Biochemist: The target is the ethyl tert-butyl ether degradation protein EthD from Paraglaciecola.

Target sequence: MENVKLVVLYPQPLDKAQFERDYVLHLDMFQQALSIPKTDELPYTVTKFVAVGDEIPKYYQMFSMFFSSMNALQKTLTSKEMQTVASDAVRISSGGAPSILIGIDG

Starting binder sequence: SSSSFFFFLMFLLKIFPGIDSGSEEKIEEEYERFVKENGLDPKDERDQVQAFQYLIDLVKRKHREAEEAQ

Structural biologist: Every structure and outcome here is a prediction, and none comes from measurement.

Biochemist: What happens with E to A at position 45 and Q to L at position 53, both in the binder's third helix?

Structural biologist: The variant scores below the starting design, which remains the running best. Neither has a reliable bound arrangement, so contacts cannot explain the difference.

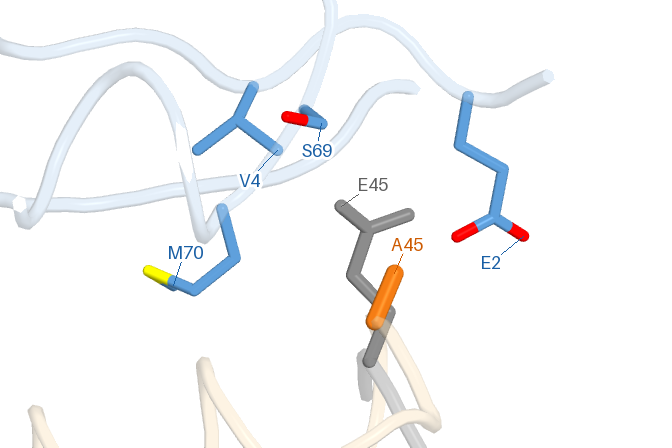
Binder E to A at position 45 near target E2, V4, S69 and M70, with the old side chain gray, the new one orange and target residues blue. Only one of the repeated predictions is pictured each time, with dashes for its possible hydrogen bonds; the text counts only contacts that most of the models share.

Biochemist: And I to F at position 15, in the first helix?

Structural biologist: That is predicted to boost binding and becomes the running best. The binder now has a defined placement, with F15 against target A86, P98 and I100. The larger ring probably anchors it on this nonpolar patch.

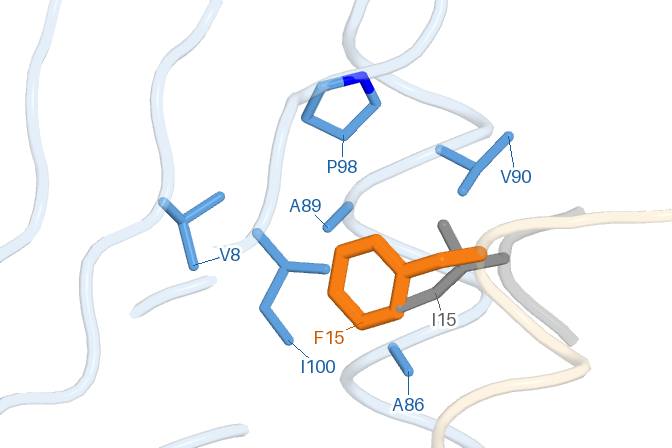
Binder I to F at position 15, with target A86, P98 and I100.

Biochemist: With F15 in place, what about E to R at position 45?

Structural biologist: It scores level with the running best and is not kept. Binder E45 touches target E2, S69 and M70 and hydrogen bonds to the M70 backbone, while arginine makes no lasting contact. Binder S4 gains target T78, but binder Q48 and I56 lose target M70 and I102, respectively.

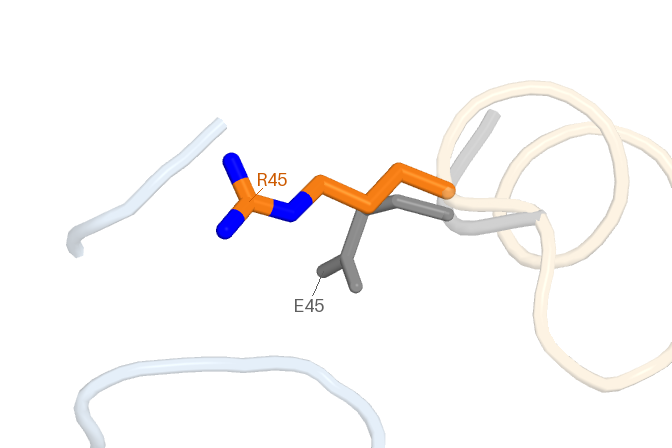
Binder E to R at position 45, with the old binder overlaid on the new pose and no target residue close enough to draw.

Biochemist: And E to S at position 45?

Structural biologist: Again the modelled interaction is essentially unchanged, so E45 stays. Serine only grazes target E2, suggesting that glutamate's contacts bring little net benefit.

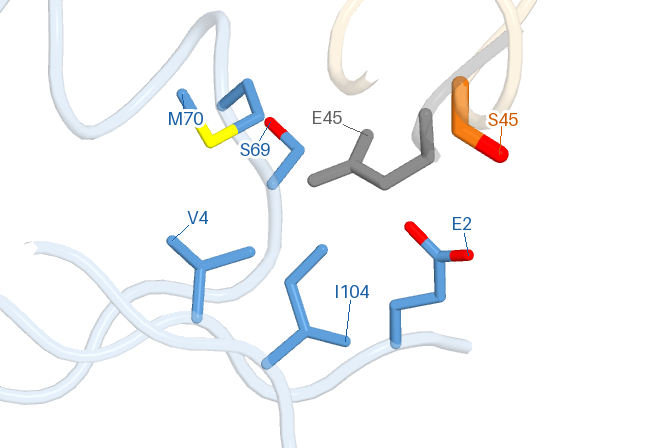
Binder E to S at position 45, with target E2, S69 and M70.

Biochemist: What about K to H at position 14 with E to D at position 45?

Structural biologist: The pair is superior by the score and carries forward. Binder H14 keeps lysine's contact with target Q83 but loses A86. Binder D45 retains target S69 and the M70 backbone bond, though it sits near the like charge of target E2. Binder F15 also reaches target V8, which may help, but neither substitution can be credited alone.

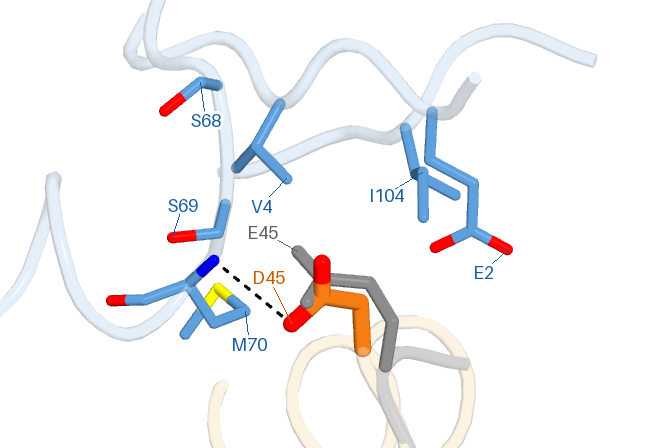
Binder E to D at position 45, with target E2, S69 and M70.

Biochemist: How does F to E at position 52 fare, in the third helix?

Structural biologist: The modelled interaction gets much weaker, and the variant is dropped. Binder F52 rests on target M70, Q74 and I102; with glutamate, no dependable placement remains. Burying a charge beside methionine and isoleucine is probably costly.

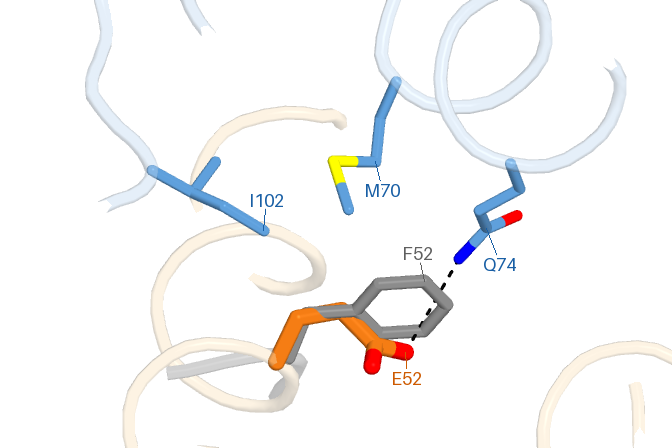
Binder F to E at position 52, with target M70, Q74 and I102.

Biochemist: And F to N at position 8 with R to K at position 46?

Structural biologist: This scores far below the running best and is discarded. Binder F8 lies against target L77 and I102, and binder R46 forms a salt bridge with target E2, but the variant has no clear docking position. Lysine keeps the charge, so I suspect the polar asparagine more, without being able to separate them.

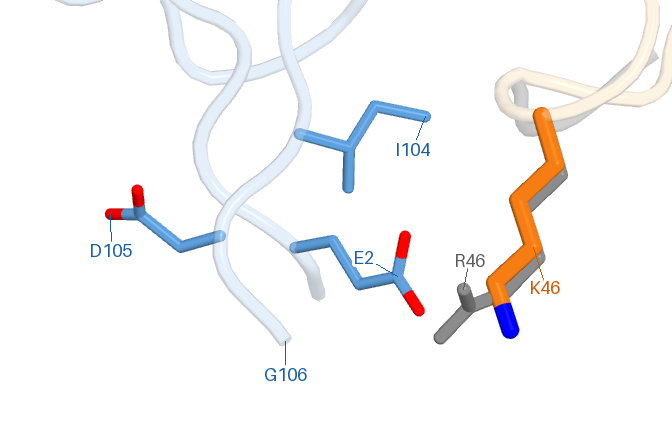
Binder R to K at position 46, with target E2, I104 and D105.

Biochemist: What does S to H at position 4 do, near the binder's N-terminus?

Structural biologist: The score hardly moves, so S4 stays. Serine brushes target Q74 and T78, and histidine adds only a glancing touch of N71.

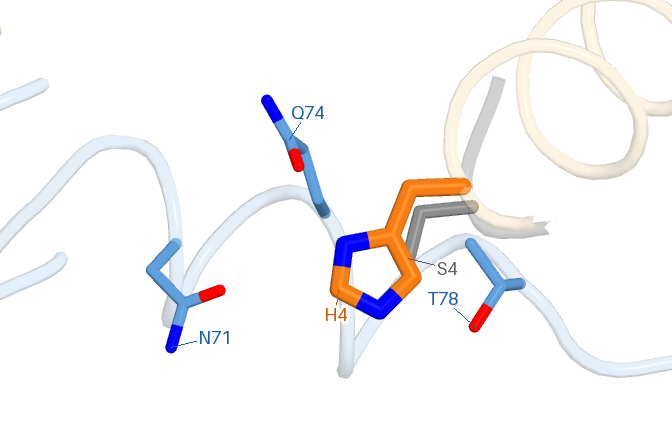
Binder S to H at position 4, with target N71, Q74 and T78.

Biochemist: And V to A at position 49?

Structural biologist: The modelled interaction gets stronger, giving a new running best. Alanine keeps valine's contacts with target M70 and I104 and gives up I102 and G103. Binder Q48 gains a hydrogen bond to target Q74, while binder Q53 and I56 reach target L101 and I100, respectively. Binder M10 leaves target Q83. The smaller side chain may let the third helix settle closer to the target's strand.

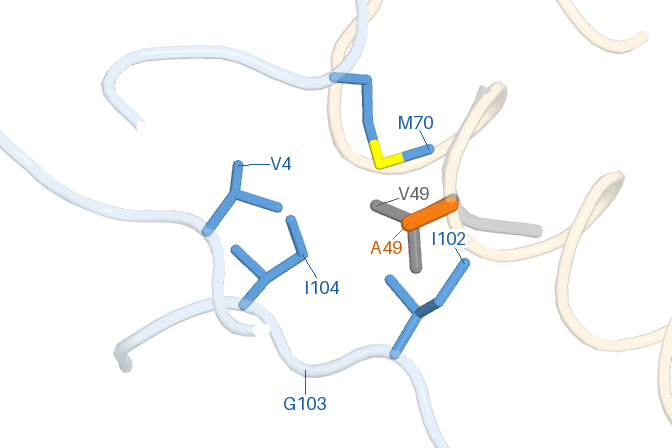
Binder V to A at position 49, with target M70, I102, G103 and I104.

Biochemist: What about F to T at position 15 with Q to E at position 53?

Structural biologist: Together they are predicted to diminish binding sharply, and neither is kept. Binder F15 covers target V8, A86, P98 and I100, while binder Q53 touches target L101 and hydrogen bonds to the I102 backbone. The variant's placement becomes uncertain. Threonine is small for that patch, and glutamate lacks glutamine's hydrogen bond donor, so either could be responsible.

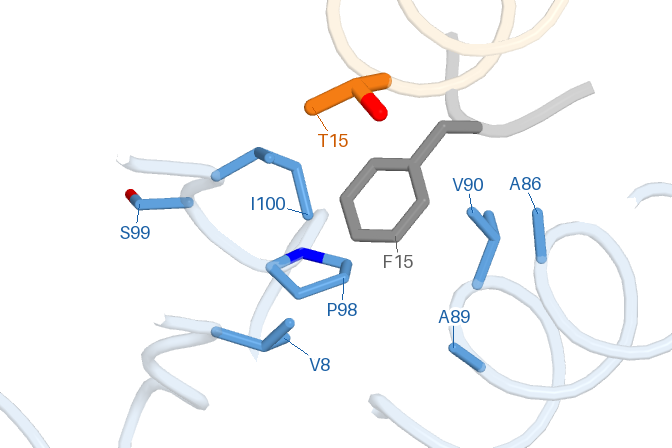
Binder F to T at position 15, with target V8, A86, P98 and I100.

Biochemist: And S to E at position 4 with F to Y at position 16?

Structural biologist: This variant scores above the running best and replaces it. Binder E4 leans on target Q74, where serine makes a hydrogen bond. In the loop after the first helix, binder F16 touches target I100, whereas Y16 meets A97 and hydrogen bonds to the P98 backbone. Binder Q53 also gains a bond to the target's I100 backbone. These new bonds plausibly help, though the substitutions are not isolated.

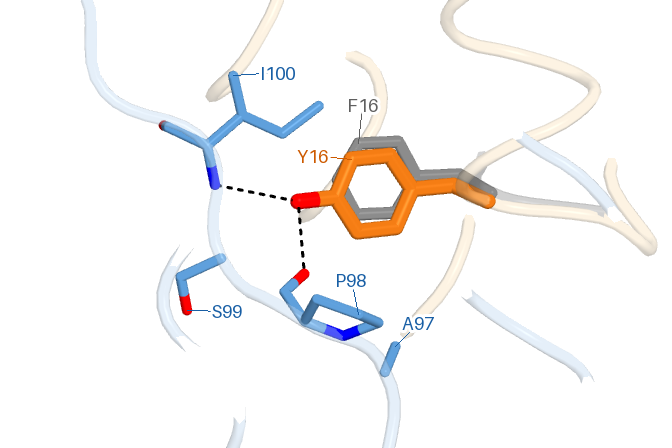
Binder F to Y at position 16, with target A97, P98 and I100.

Biochemist: How about F to V at position 11 with A to V at position 49?

Structural biologist: It is far inferior by the score and is set aside. Binder F11 contacts target L77, M82 and A86; valine reaches only M82 and Q83. Binder V49 touches target V4, I102, G103 and I104 but loses alanine's M70 contact, and binder F15, Y16 and D45 each lose a contact. Valine already scores below alanine at 49, so the lost ring may be only part of the cause.

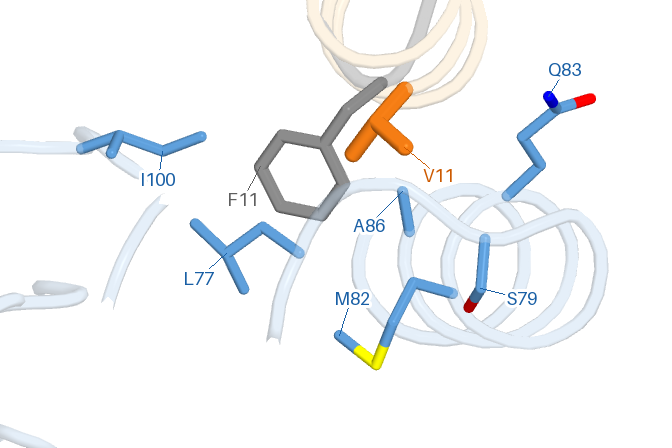
Binder F to V at position 11, with target L77, M82, Q83 and A86.

Biochemist: And F to I at position 11 with K to N at position 60?

Structural biologist: The modelled interaction weakens greatly, so the running best stands. Binder I11 keeps target L77 and M82 but trades A86 for Q83, and binder F8 loses target L77. Binder K60 hydrogen bonds to target S99, a link the shorter asparagine lacks. Both replacements of F11 suggest that its ring matters, though each has a companion substitution.

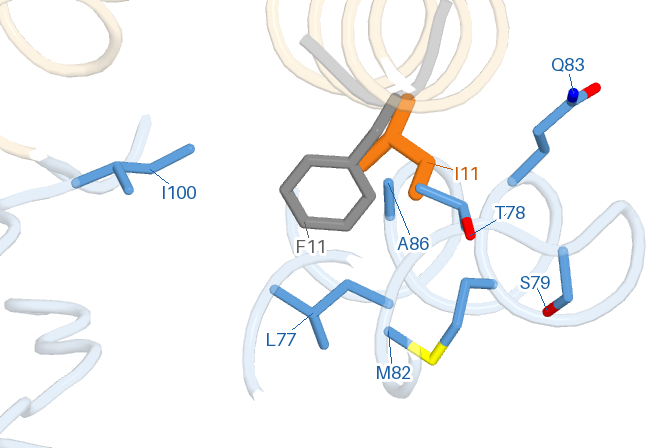
Binder F to I at position 11, with target L77, M82, Q83 and A86.

Biochemist: What comes of F to E at position 7 with Q to L at position 48?

Structural biologist: They are predicted to boost binding, and both carry forward. Binder position 7 still touches target T78, and position 48 still touches target M70, while binder F8 loses target L77 and binder F15 loses target V8. Leucine may suit the nonpolar methionine better, but the contacts do not explain the gain.

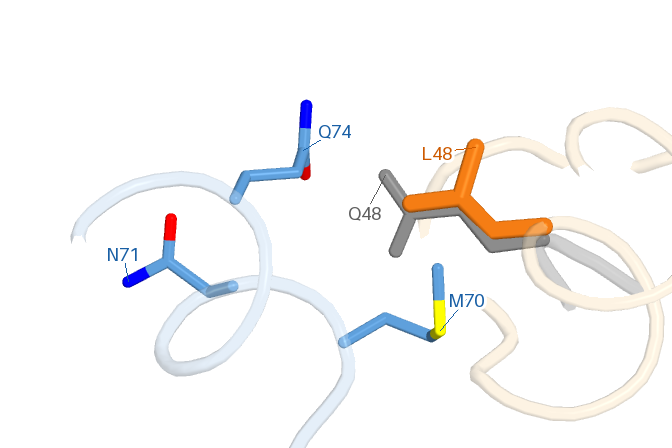
Binder Q to L at position 48, with target M70, N71 and Q74.

Biochemist: And S to E at position 3 with F to T at position 52?

Structural biologist: The variant ties, roughly, with the running best and is not adopted. Binder position 3 makes no persistent contact either way. Binder T52 keeps target M70, loses I102 and hydrogen bonds to Q74, while binder F8 regains target L77. These gains may offset the missing ring.

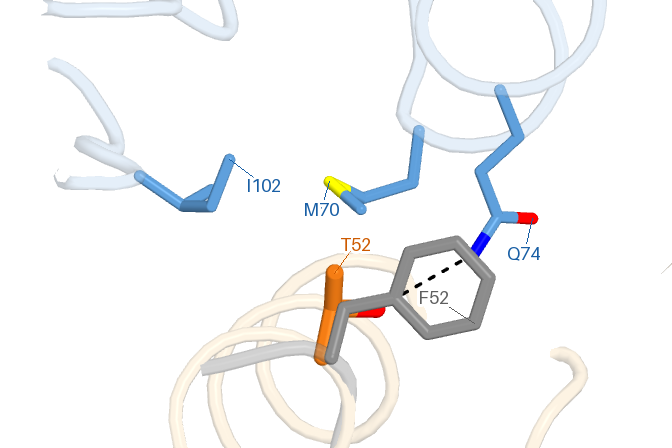
Binder F to T at position 52, with target M70, Q74 and I102.

Biochemist: What about F to M at position 8?

Structural biologist: Predicted binding is about the same, so F8 remains. The ring now only skims target L73, L77 and T78, whereas methionine rests on Q74 and L77. Either nonpolar side chain seems adequate.

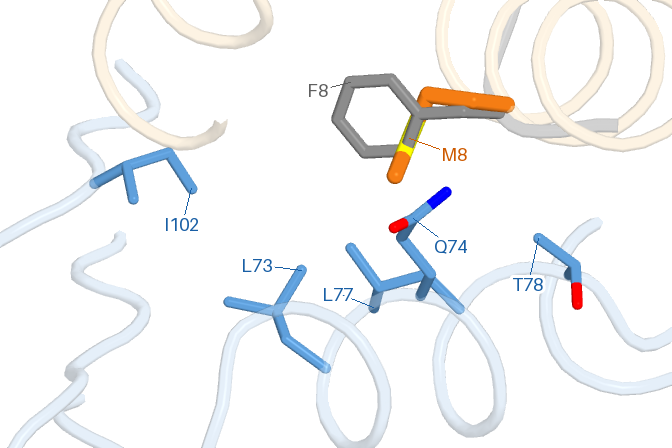
Binder F to M at position 8, with target L73, Q74, L77 and T78.

Biochemist: And P to L at position 42 with F to Y at position 52?

Structural biologist: This is superior by the score and becomes the running best. Binder loop position 42 has no stable target contact with either residue, and Y52 keeps phenylalanine's contacts with target M70, Q74 and I102. Binder E7 gains a hydrogen bond to target Q74, and binder F8 settles on target T78. The benefit may be indirect and could come from either substitution.

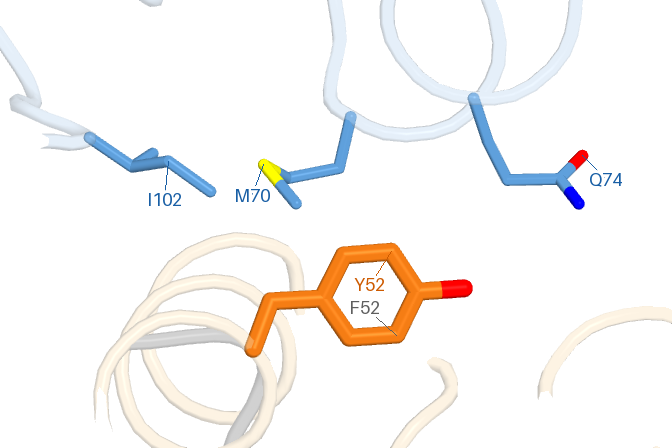
Binder F to Y at position 52, with target M70, Q74 and I102.

Biochemist: What happens with F to N at position 15 and R to K at position 46?

Structural biologist: The pair scores far below the running best and is dropped. Binder F15 spans target V8, A86, A89, P98 and I100, but asparagine retains only A86 and I100. Binder K46 touches target I104 as arginine does, and binder E7 loses its bond to target Q74. The lost ring is the likelier cause, although lysine is not cleared.

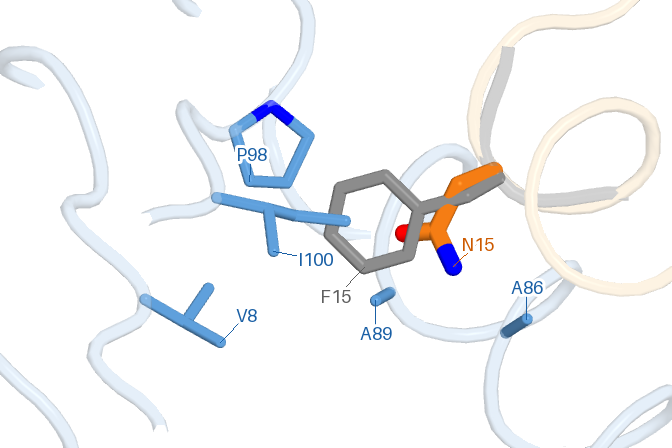
Binder F to N at position 15, with target V8, A86, A89, P98 and I100.

Biochemist: Which design is best overall?

Structural biologist: The variant that introduces L42 and Y52. It scores far above the start and has a confidently predicted interface.

Its sequence: SSSEFFEFLMFLLHFYPGIDSGSEEKIEEEYERFVKENGLDLKDDRDLAQAYQYLIDLVKRKHREAEEAQ

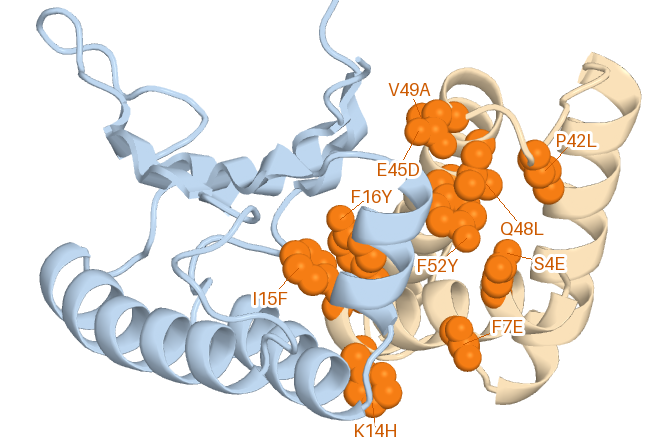
The whole final complex, with the target pale blue, the binder pale orange and side chains that differ from the start as orange spheres.

Biochemist: So what does this target want from a binder?

Structural biologist: The predictions favor aromatic rings on its nonpolar surface: binder F15 on the patch around target A86, P98 and I100, and binder F11 on target L77, M82 and A86. Binder position 8 accepts phenylalanine or methionine.

Around target M70, they favor a small alanine at binder position 49 and an uncharged residue at 52, where tyrosine features in the best design and threonine is tolerated. Binder L48 also covers target M70, and binder I56 lies on target I100 and I102.

The best design adds hydrogen bonds from binder Y16 and Q53 to the target's backbone at P98, I100 and I102, from binder K60 to target S99, and from binder E7 to target Q74, though their individual worth is unresolved. Binder positions 4 and 45 appear tolerant.

The predictions argue against glutamate at binder position 52 and valine at 49 and, from paired substitutions only, against smaller side chains at 11 and small polar ones at 8 or 15.